Target, a CheW-like domain-containing protein from Chloroflexus: MMSHTFVTFRAGNQIFALALSVVQQVVRLPAITPVAGAPPAIAGLLDFHGRLIPVLIGHYLLEQPVNIHLNSMVMILGVDVDQPQLGLLVDEVFGVYQAQPADLIPLALGSHVLAASLRTHDGIIPVLDPESLAMYAQAVAAPARVA

Starting minibinder, 67 residues: SSLEDLIDQAAIAFFKLLVEEKGLDVDKSSYDELEKVYEEALKDLASQGIKSNLTPDEFFEKFKEQQ

Here is the predicted structure of the unmutated complex.
């Protein structure tokens, strides 16, 4: 049986889902180094096992008001365990959701960080596309450097 | 360890799905039968790139805690 395991989380007033397979770690209150000149969507750089990765503020995914607090978390994302691609700063990580293929409604390719809609018992949750999210974070943080 | 907790939750959720699909009663099934179902759940998670480190004994301890 093929199944889809998602982690669900909140950024702002929106709940999102993301494939659990691309989450390499979840870190609470990590040390993030601000980068002068970085766009507002970039919280800074995080040193993850000797690699500097950009941290994207999840509130900017749907242009929601930013609210960073002491319990905020960063999910370290990447499909290749040897190459983490970004951190995603979120307000709360809820848990996992097992989805059947019929519960996923694919979205149009190309222009969004969203891959699909996930129909759940409690409503519809947008699913992030990890590759599009990494490309978005890299495009937004292109001039970012260690200060 | 937050990631470990999520992976444990995923293993429990998938085990429950398989038990229900197979029509098994956890309280009446043998350990060997339940262990085979757990191994199937792990195989599915591994096909998604998700690796659980729980032994069967550790898994069933956590499973009972979350009932």
């Amino acid at each position: 049986m093929m199944s889809h395991t998602f982690v669900t989380f909140r950024a702002g007033n929106q709940i999102f889902a993301l494939a659990l397979s691309v989450v390499q770690q979840v870190v609470r209150l990590p040390a993030i180094t601000p980068v002068a000149g970085a766009p507002p969507a970039i919280a800074g750089l995080l040193d993850f096992h000797g690699r500097l990765i950009p941290v994207l503020i999840g509130h900017y995914l749907l242009e929601q008001p930013v609210n960073i607090h002491l319990n905020s978390m960063v999910m370290i994302l990447g499909v290749d365990v040897d190459q983490p691609q970004l951190g995603l700063l979120v307000d709360e990580v809820f848990g996992v959701y097992q989805a059947q293929p019929a519960d996923l409604i694919p979205l149009a390719l190309g222009s969004h960080v969203l891959a699909a809609s996930l129909r759940t018992h409690d409503g519809i949750i947008p699913v992030l596309d990890p590759e599009s999210l990494a490309m978005y974070a890299q495009a937004v943080a292109a001039p970012a450097r260690v200060a | 360890s937050s990631l470990e907790d999520l992976i444990d939750q995923a293993a429990i959720a998938f085990f429950k799905l398989l038990v229900e699909e197979k029509g098994l009663d956890v309280d009446k099934s043998s350990y060997d039968e339940l262990e085979k179902v757990y191994e199937e759940a792990l195989k599915d998670l591994a096909s998604q790139g998700i690796k659980s480190n729980l032994t069967p004994d550790e898994f069933f301890e956590k499973f009972k805690e979350q009932q």

The site on the target spans strand residues T5, V7, Q24 to V26, V93, G95, V96 and Q98, helical residues L20 and S21, and loop residues M1 to H4, V23 and Q100. All structures and binding outcomes here are predictions from a modeled interface, not measurements. Substitutions are always in the binder, and each candidate is compared with the parent sequence, the best design up to that point.

Predicted binding after L17E, in helix 1, is better than that of the starting sequence. The start has no reliable placement on the target, so the leucine's contacts are unknown. In the candidate, E17 just grazes target Q98 and Q100. A glutamate may suit these polar amides better than a leucine does, though such light contact explains little. This candidate becomes the parent sequence.

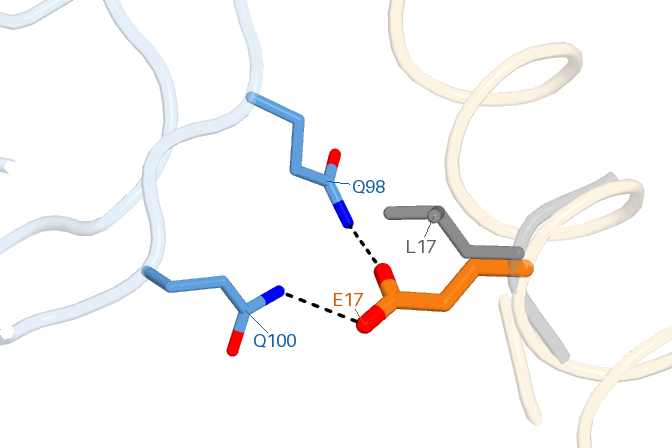
L17E beside target Q98 and Q100, with the old side chain in gray, the new one in orange and target residues in blue. Dashes in these pictures mark polar contacts in a single prediction; the discussion ignores those that don't recur across predictions.

With L6V applied, binding to the target is predicted to be sharply reduced. In the parent sequence, L6 extends from helix 1 into a nonpolar patch formed by target V7, L20, V93, G95 and V96. With valine, the model finds no dependable bound arrangement. Valine is shorter and less favorable in a helix, so it probably cannot fill the patch as leucine does. L6 stays.

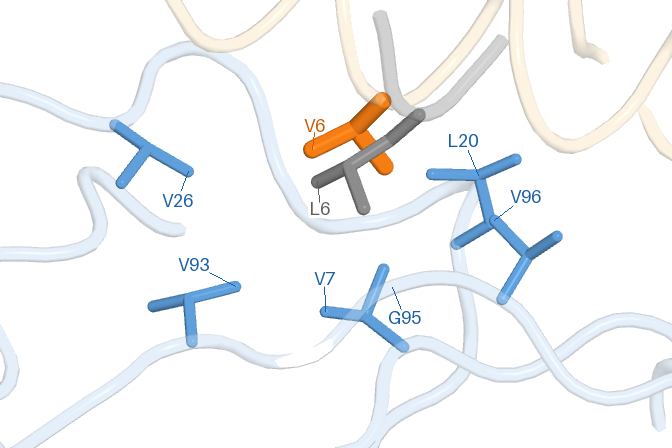
L6V among target V7, L20, V26, V93, G95 and V96.

With L45F, the modeled association with the target seems to deteriorate badly. L45, in helix 2, only brushes target T5, yet the phenylalanine variant cannot be placed with any certainty. Light contact need not mean spare room: the ring may crowd the interface or disturb the binder's own packing. The substitution is dropped.

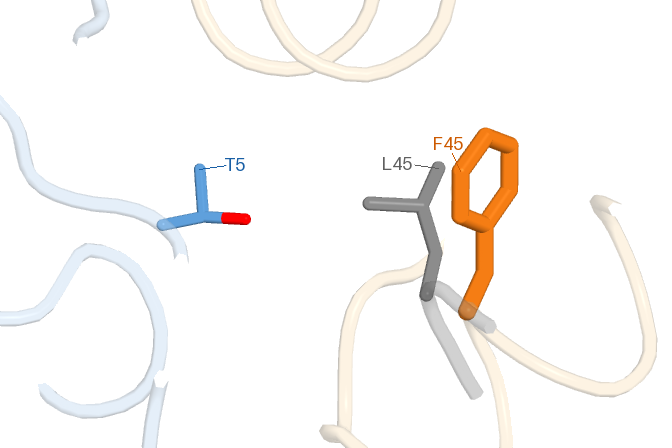
L45F near target T5, with the variant overlaid on the parent's pose.

Here is the call for Q9E with F14P, both in helix 1: predicted binding is up by a wide margin. Q9 hydrogen-bonds to the backbone of target V96, whereas E9 rests against that residue. P14 lies against target Q98, as F14 does in the parent. Elsewhere, binder A10 gains contact with target V96, binder D44 and Q48 gain hydrogen bonds to target H4, and binder S2 loses its contact with target V26.

Removing the bulky ring may let both helices settle differently, outweighing the usual cost of a proline in a helix, but neither substitution is tested alone. Both join L17E in the parent sequence.

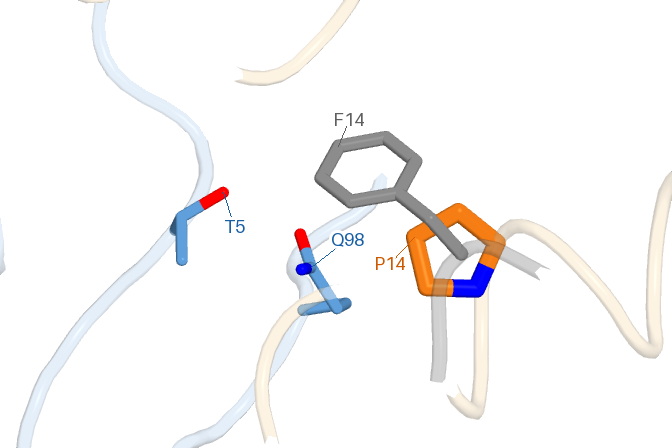
F14P with target T5 and Q98.

Here's what Q48K does to this binder: it greatly lowers predicted affinity. Q48, in helix 2, sits against target H4 and hydrogen-bonds to both the backbone and the side chains of target H4 and T5. The lysine variant has no trustworthy docking. A glutamine amide can both donate and accept hydrogen bonds, while the longer, charged lysine only donates, so it probably cannot sustain this network. Q48 is kept.

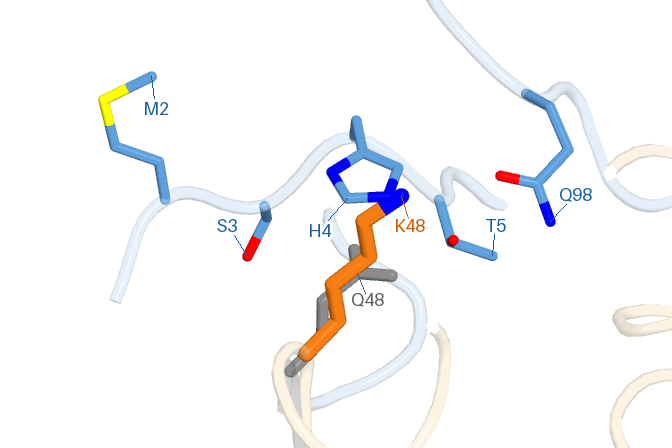
Q48K overlaid on the parent's pose, with target M2, S3, H4, T5 and Q98.

L3F with E9K may render the binder, by this prediction, far less potent at binding the target than the parent sequence. Before the change, these helix 1 residues both touch the target, L3 at V23 and Q24, and E9 at V96. Afterward, no convincing complex emerges. The ring may fit poorly, or the charge reversal may be unfavorable, and the two effects cannot be separated. Neither is carried forward.

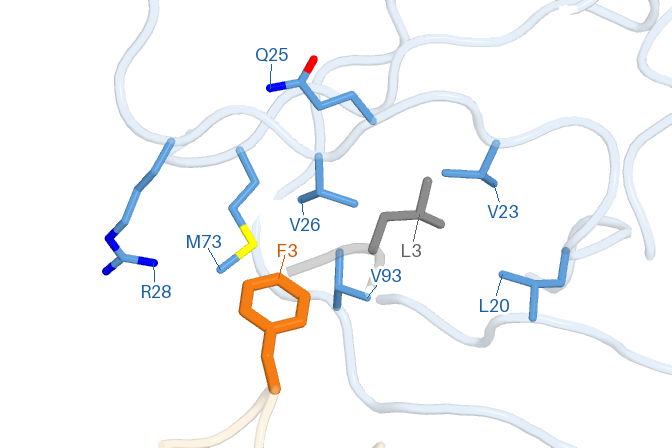
L3F overlaid on the parent's pose, with target residues including L20, V23, Q25 and V26.

Computed binding after I50F is far worse than that of the parent sequence. I50 lies in a binder loop and nestles against target T5, L20 and S21. With phenylalanine, the binder's position on the target becomes uncertain. Both side chains are hydrophobic, which points to size or shape as the likely problem. The parent sequence is unchanged.

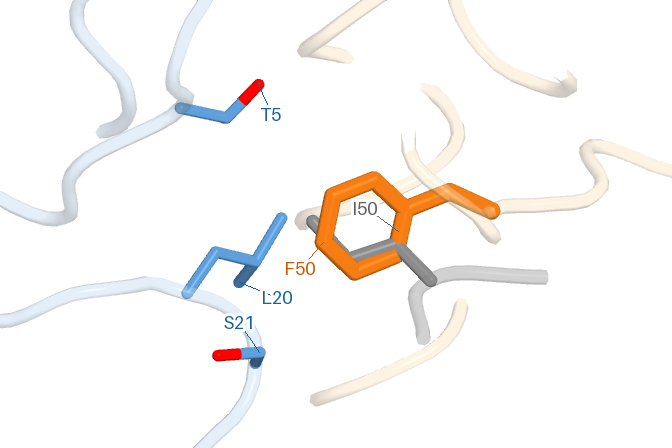
I50F beside target T5, L20 and S21.

With Q48E applied, binding is expected to be strongly reduced. E48 still leans on target H4 and hydrogen-bonds to the backbone of H4 and T5 and to the T5 side chain, but the bond to the H4 side chain is gone. Binder D44 also loses its bond to target H4, while binder L6 and E9 lose contact with target L20 and V96, respectively. Glutamate has the shape of glutamine but lacks its donor group, and it puts a second negative charge a helical turn from D44. Either could unsettle the interface, and Q48 remains.

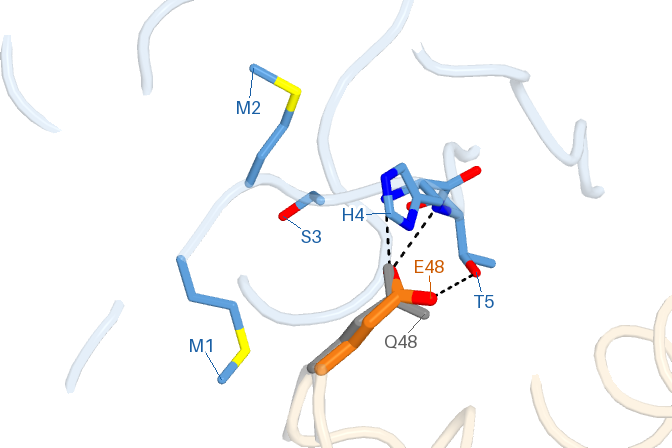
Q48E with target M1 through T5.

With D44Y, in helix 2, the predicted association seems to deteriorate considerably. The aspartate's hydrogen bond to target H4 gives way to tyrosine contacts with target S3, including hydrogen bonds to its backbone and side chain. Meanwhile binder Q48 loses its bond to the target H4 side chain, and binder L6 and E9 again part from target L20 and V96. The new contacts apparently do not make up for the arrangement they displace, so D44 is retained.

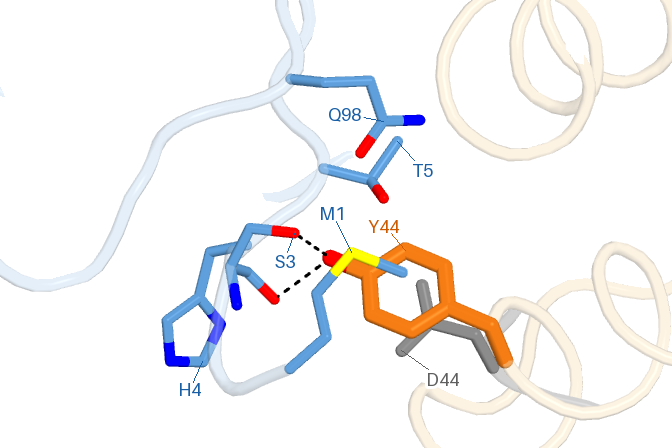
D44Y with target M1, S3, H4, T5 and Q98.

The call for A10T with L45D is that computed binding is down steeply. In the parent sequence, A10 in helix 1 fits against target V96 and hydrogen-bonds through its own backbone to target Q98, while L45 in helix 2 skims target T5 and Q98. The candidate has no well-defined binding mode. Threonine may be too bulky for that close approach, or aspartate may put a charge where the binder needs nonpolar packing. Both are set aside.

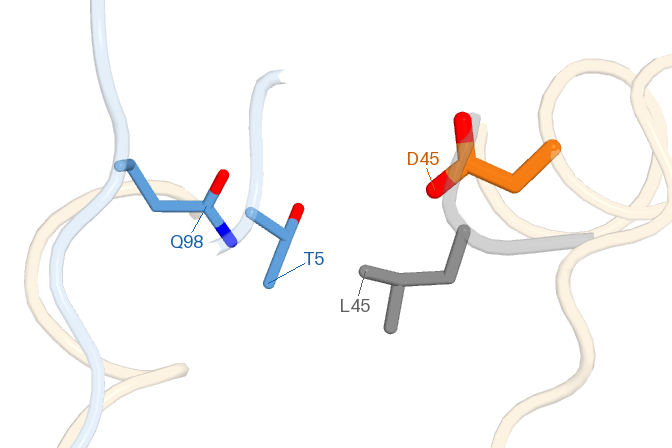
L45D overlaid on the parent's pose, near target T5 and Q98.

Here's what A10S does: it lowers predicted affinity substantially. S10 keeps both the contact with target V96 and the backbone hydrogen bond to target Q98, and the only loss is between binder L6 and target L20. The contacts hardly explain so large a drop. One possibility is that a hydroxyl is costly to bury beside a nonpolar surface. A10 stays.

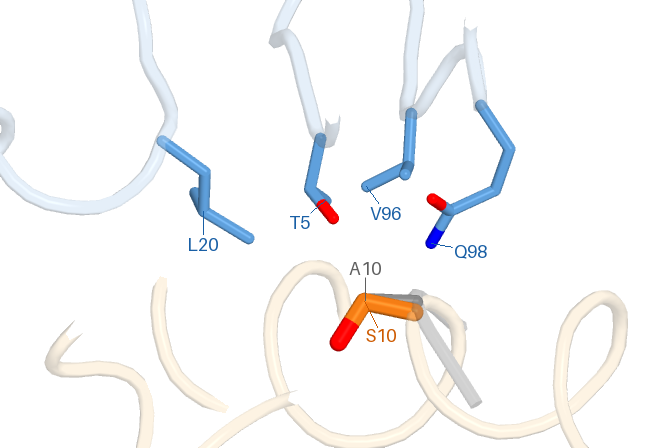
A10S with target T5, L20, V96 and Q98.

P14Y may make the binder much less potent than the parent sequence in modeled binding. Y14 keeps the contact with target Q98, adds a backbone hydrogen bond to it, and forms hydrogen bonds to target S3 and T5. Binder E17 gains bonds to target Q98 and Q100, and binder Q48 gains one to the backbone of target S3. However, binder A10 loses its contacts with target V96 and Q98, and binder D44 loses its bond to target H4. The large ring may shift the binder into a poorer fit despite the added hydrogen bonds. It is not adopted.

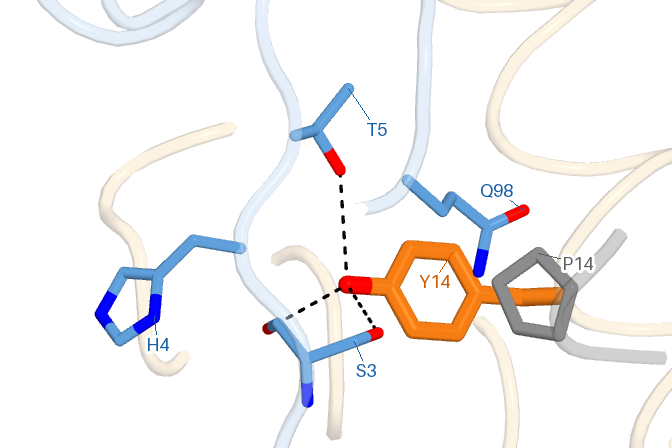
P14Y with target S3, H4, T5 and Q98.

Predicted binding after P14I is better than that of the parent sequence. Isoleucine lies against target Q98 as proline does, and binder E17 now settles against Q98 too. Binder A10 gives up its backbone bond to target Q98, and binder I50 its contact with target T5, so the contacts alone do not show a clear gain. Isoleucine may help by restoring the backbone NH that a helix uses, while offering a nonpolar surface smaller than an aromatic ring. The parent sequence now carries E9, I14 and E17.

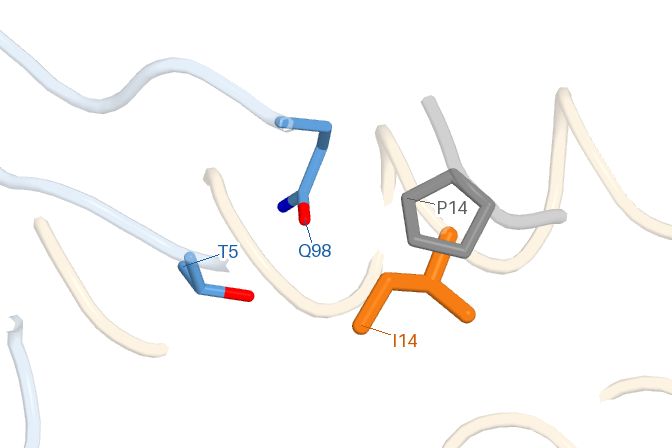
P14I with target T5 and Q98.

With I7Y and D44E applied, binding is predicted to be severely reduced. I7, in helix 1, has only a glancing contact with target L20, and D44 hydrogen-bonds to target H4. The changed binder cannot be docked reliably. Tyrosine may crowd the edge of the nonpolar patch, or the extra methylene of glutamate may spoil the geometry at the histidine. The cause stays unresolved, and neither is kept.

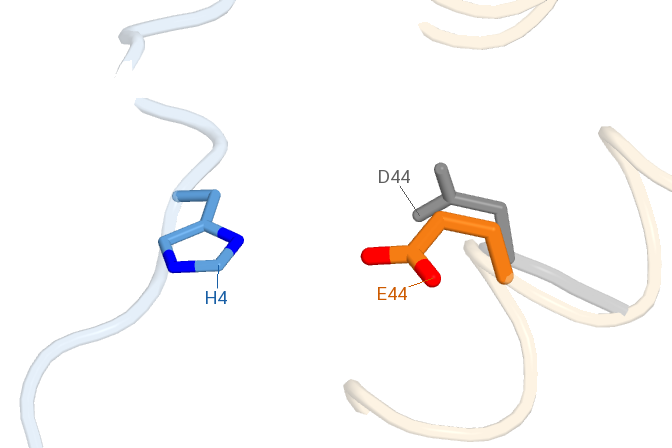
D44E beside target H4.

With Q48A, the computed association seems to weaken drastically. A methyl group can make none of the glutamine's side-chain hydrogen bonds to target H4 and T5, and the model no longer settles on a bound position. Together with the lysine and glutamate results, this suggests that the site needs both the reach and the neutral amide of Q48, which is retained.

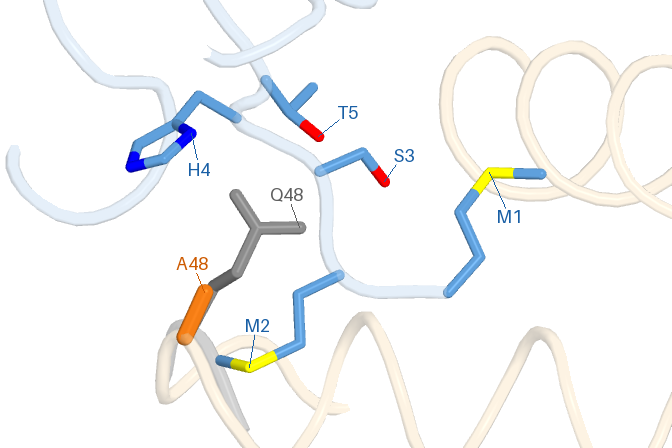
Q48A with target M1 through T5.

Here is the call for I50Y: predicted binding is far down. In the current parent sequence, I50 rests on target L20 and S21, whereas the tyrosine variant yields no credible complex. This echoes phenylalanine and suggests that an aromatic ring fits poorly here, with or without a hydroxyl. I50 remains.

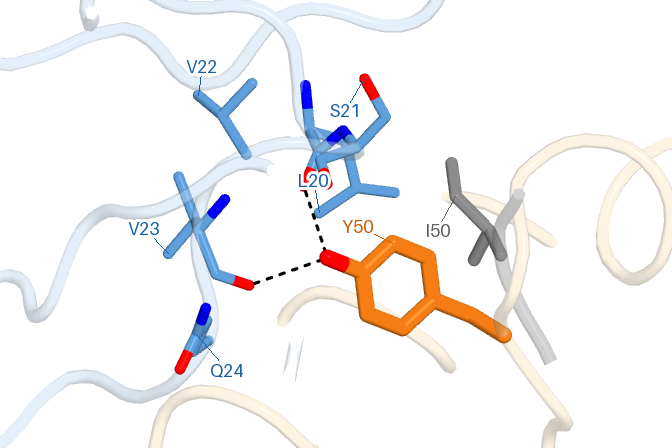
I50Y beside target L20 through Q24.

As for what I50L does, it lowers computed affinity, though the drop is not as steep as with the aromatic residues. L50 preserves the contacts with target L20 and S21, but binder L6 loses touch with target V93. Leucine and isoleucine are the same size, so the different branching may shift the binder enough to loosen the packing nearby. The parent sequence keeps isoleucine.

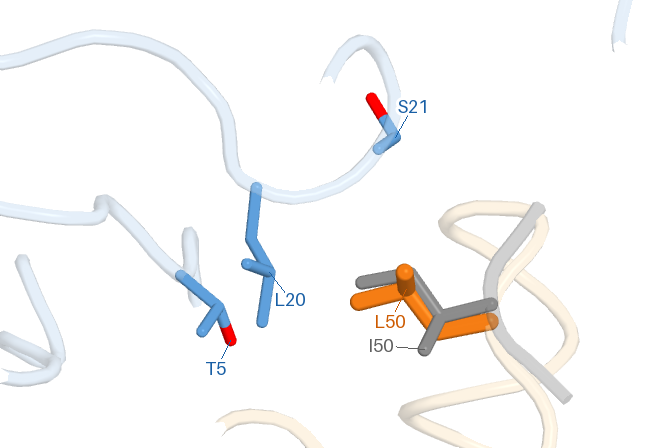
I50L with target T5, L20 and S21.

E17S with D44K is expected to render the binder far less potent at binding than the parent sequence. E17 lies against target Q98, while the shorter S17 only grazes target Q100. K44 loses the aspartate's bond to target H4 and scarcely reaches target M1, and binder Q48 also loses its bond to the H4 side chain. The disruption at H4 resembles that seen with D44Y, but the lost Q98 contact may contribute as well. Neither substitution is carried forward.

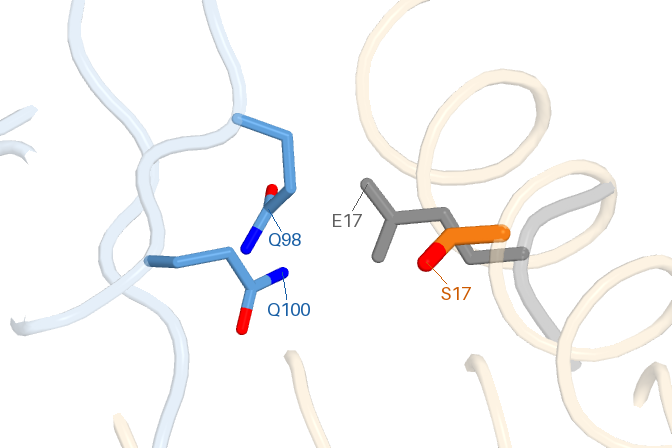
E17S with target Q98 and Q100.

The best design overall is the P14I candidate, which differs from the start by Q9E, F14I and L17E. Its predicted binding is far better than that of the start, and its interface is modeled with confidence.

Final sequence: SSLEDLIDEAAIAIFKELVEEKGLDVDKSSYDELEKVYEEALKDLASQGIKSNLTPDEFFEKFKEQQ

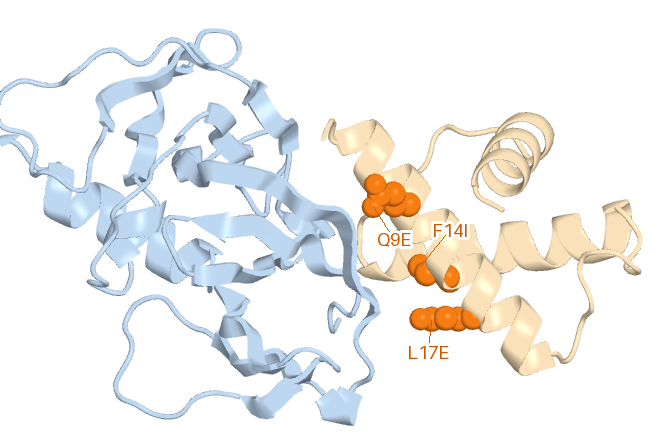
The final complex, with the target in pale blue, the binder in pale orange and the side chains that differ from the start as orange spheres.

Against this target, the predictions favor closely fitted aliphatic packing next to a precise set of hydrogen bonds. On the nonpolar side, a leucine at binder position 6 covers target V7, L20, V93, G95 and V96, a leucine at 3 lies along target V23 to Q25, and an isoleucine at 50 meets target L20 and S21. On the polar side, they favor a neutral glutamine at binder position 48 to bond with target H4 and T5, supported by an aspartate at 44 that also engages H4. Binder A13, I14 and E17 gather around target Q98, with isoleucine preferred to proline or tyrosine at 14, and glutamate to leucine at 17. Alanine is preferred to serine at binder position 10.

The predictions argue against aromatic rings at binder positions 44, 45 and 50, against shortening L6, and against charging or truncating Q48. Even conservative swaps can cost predicted affinity, and extra hydrogen bonds do not appear to help when they come at the expense of the bonds to target H4 and the packing around target L20 and V96.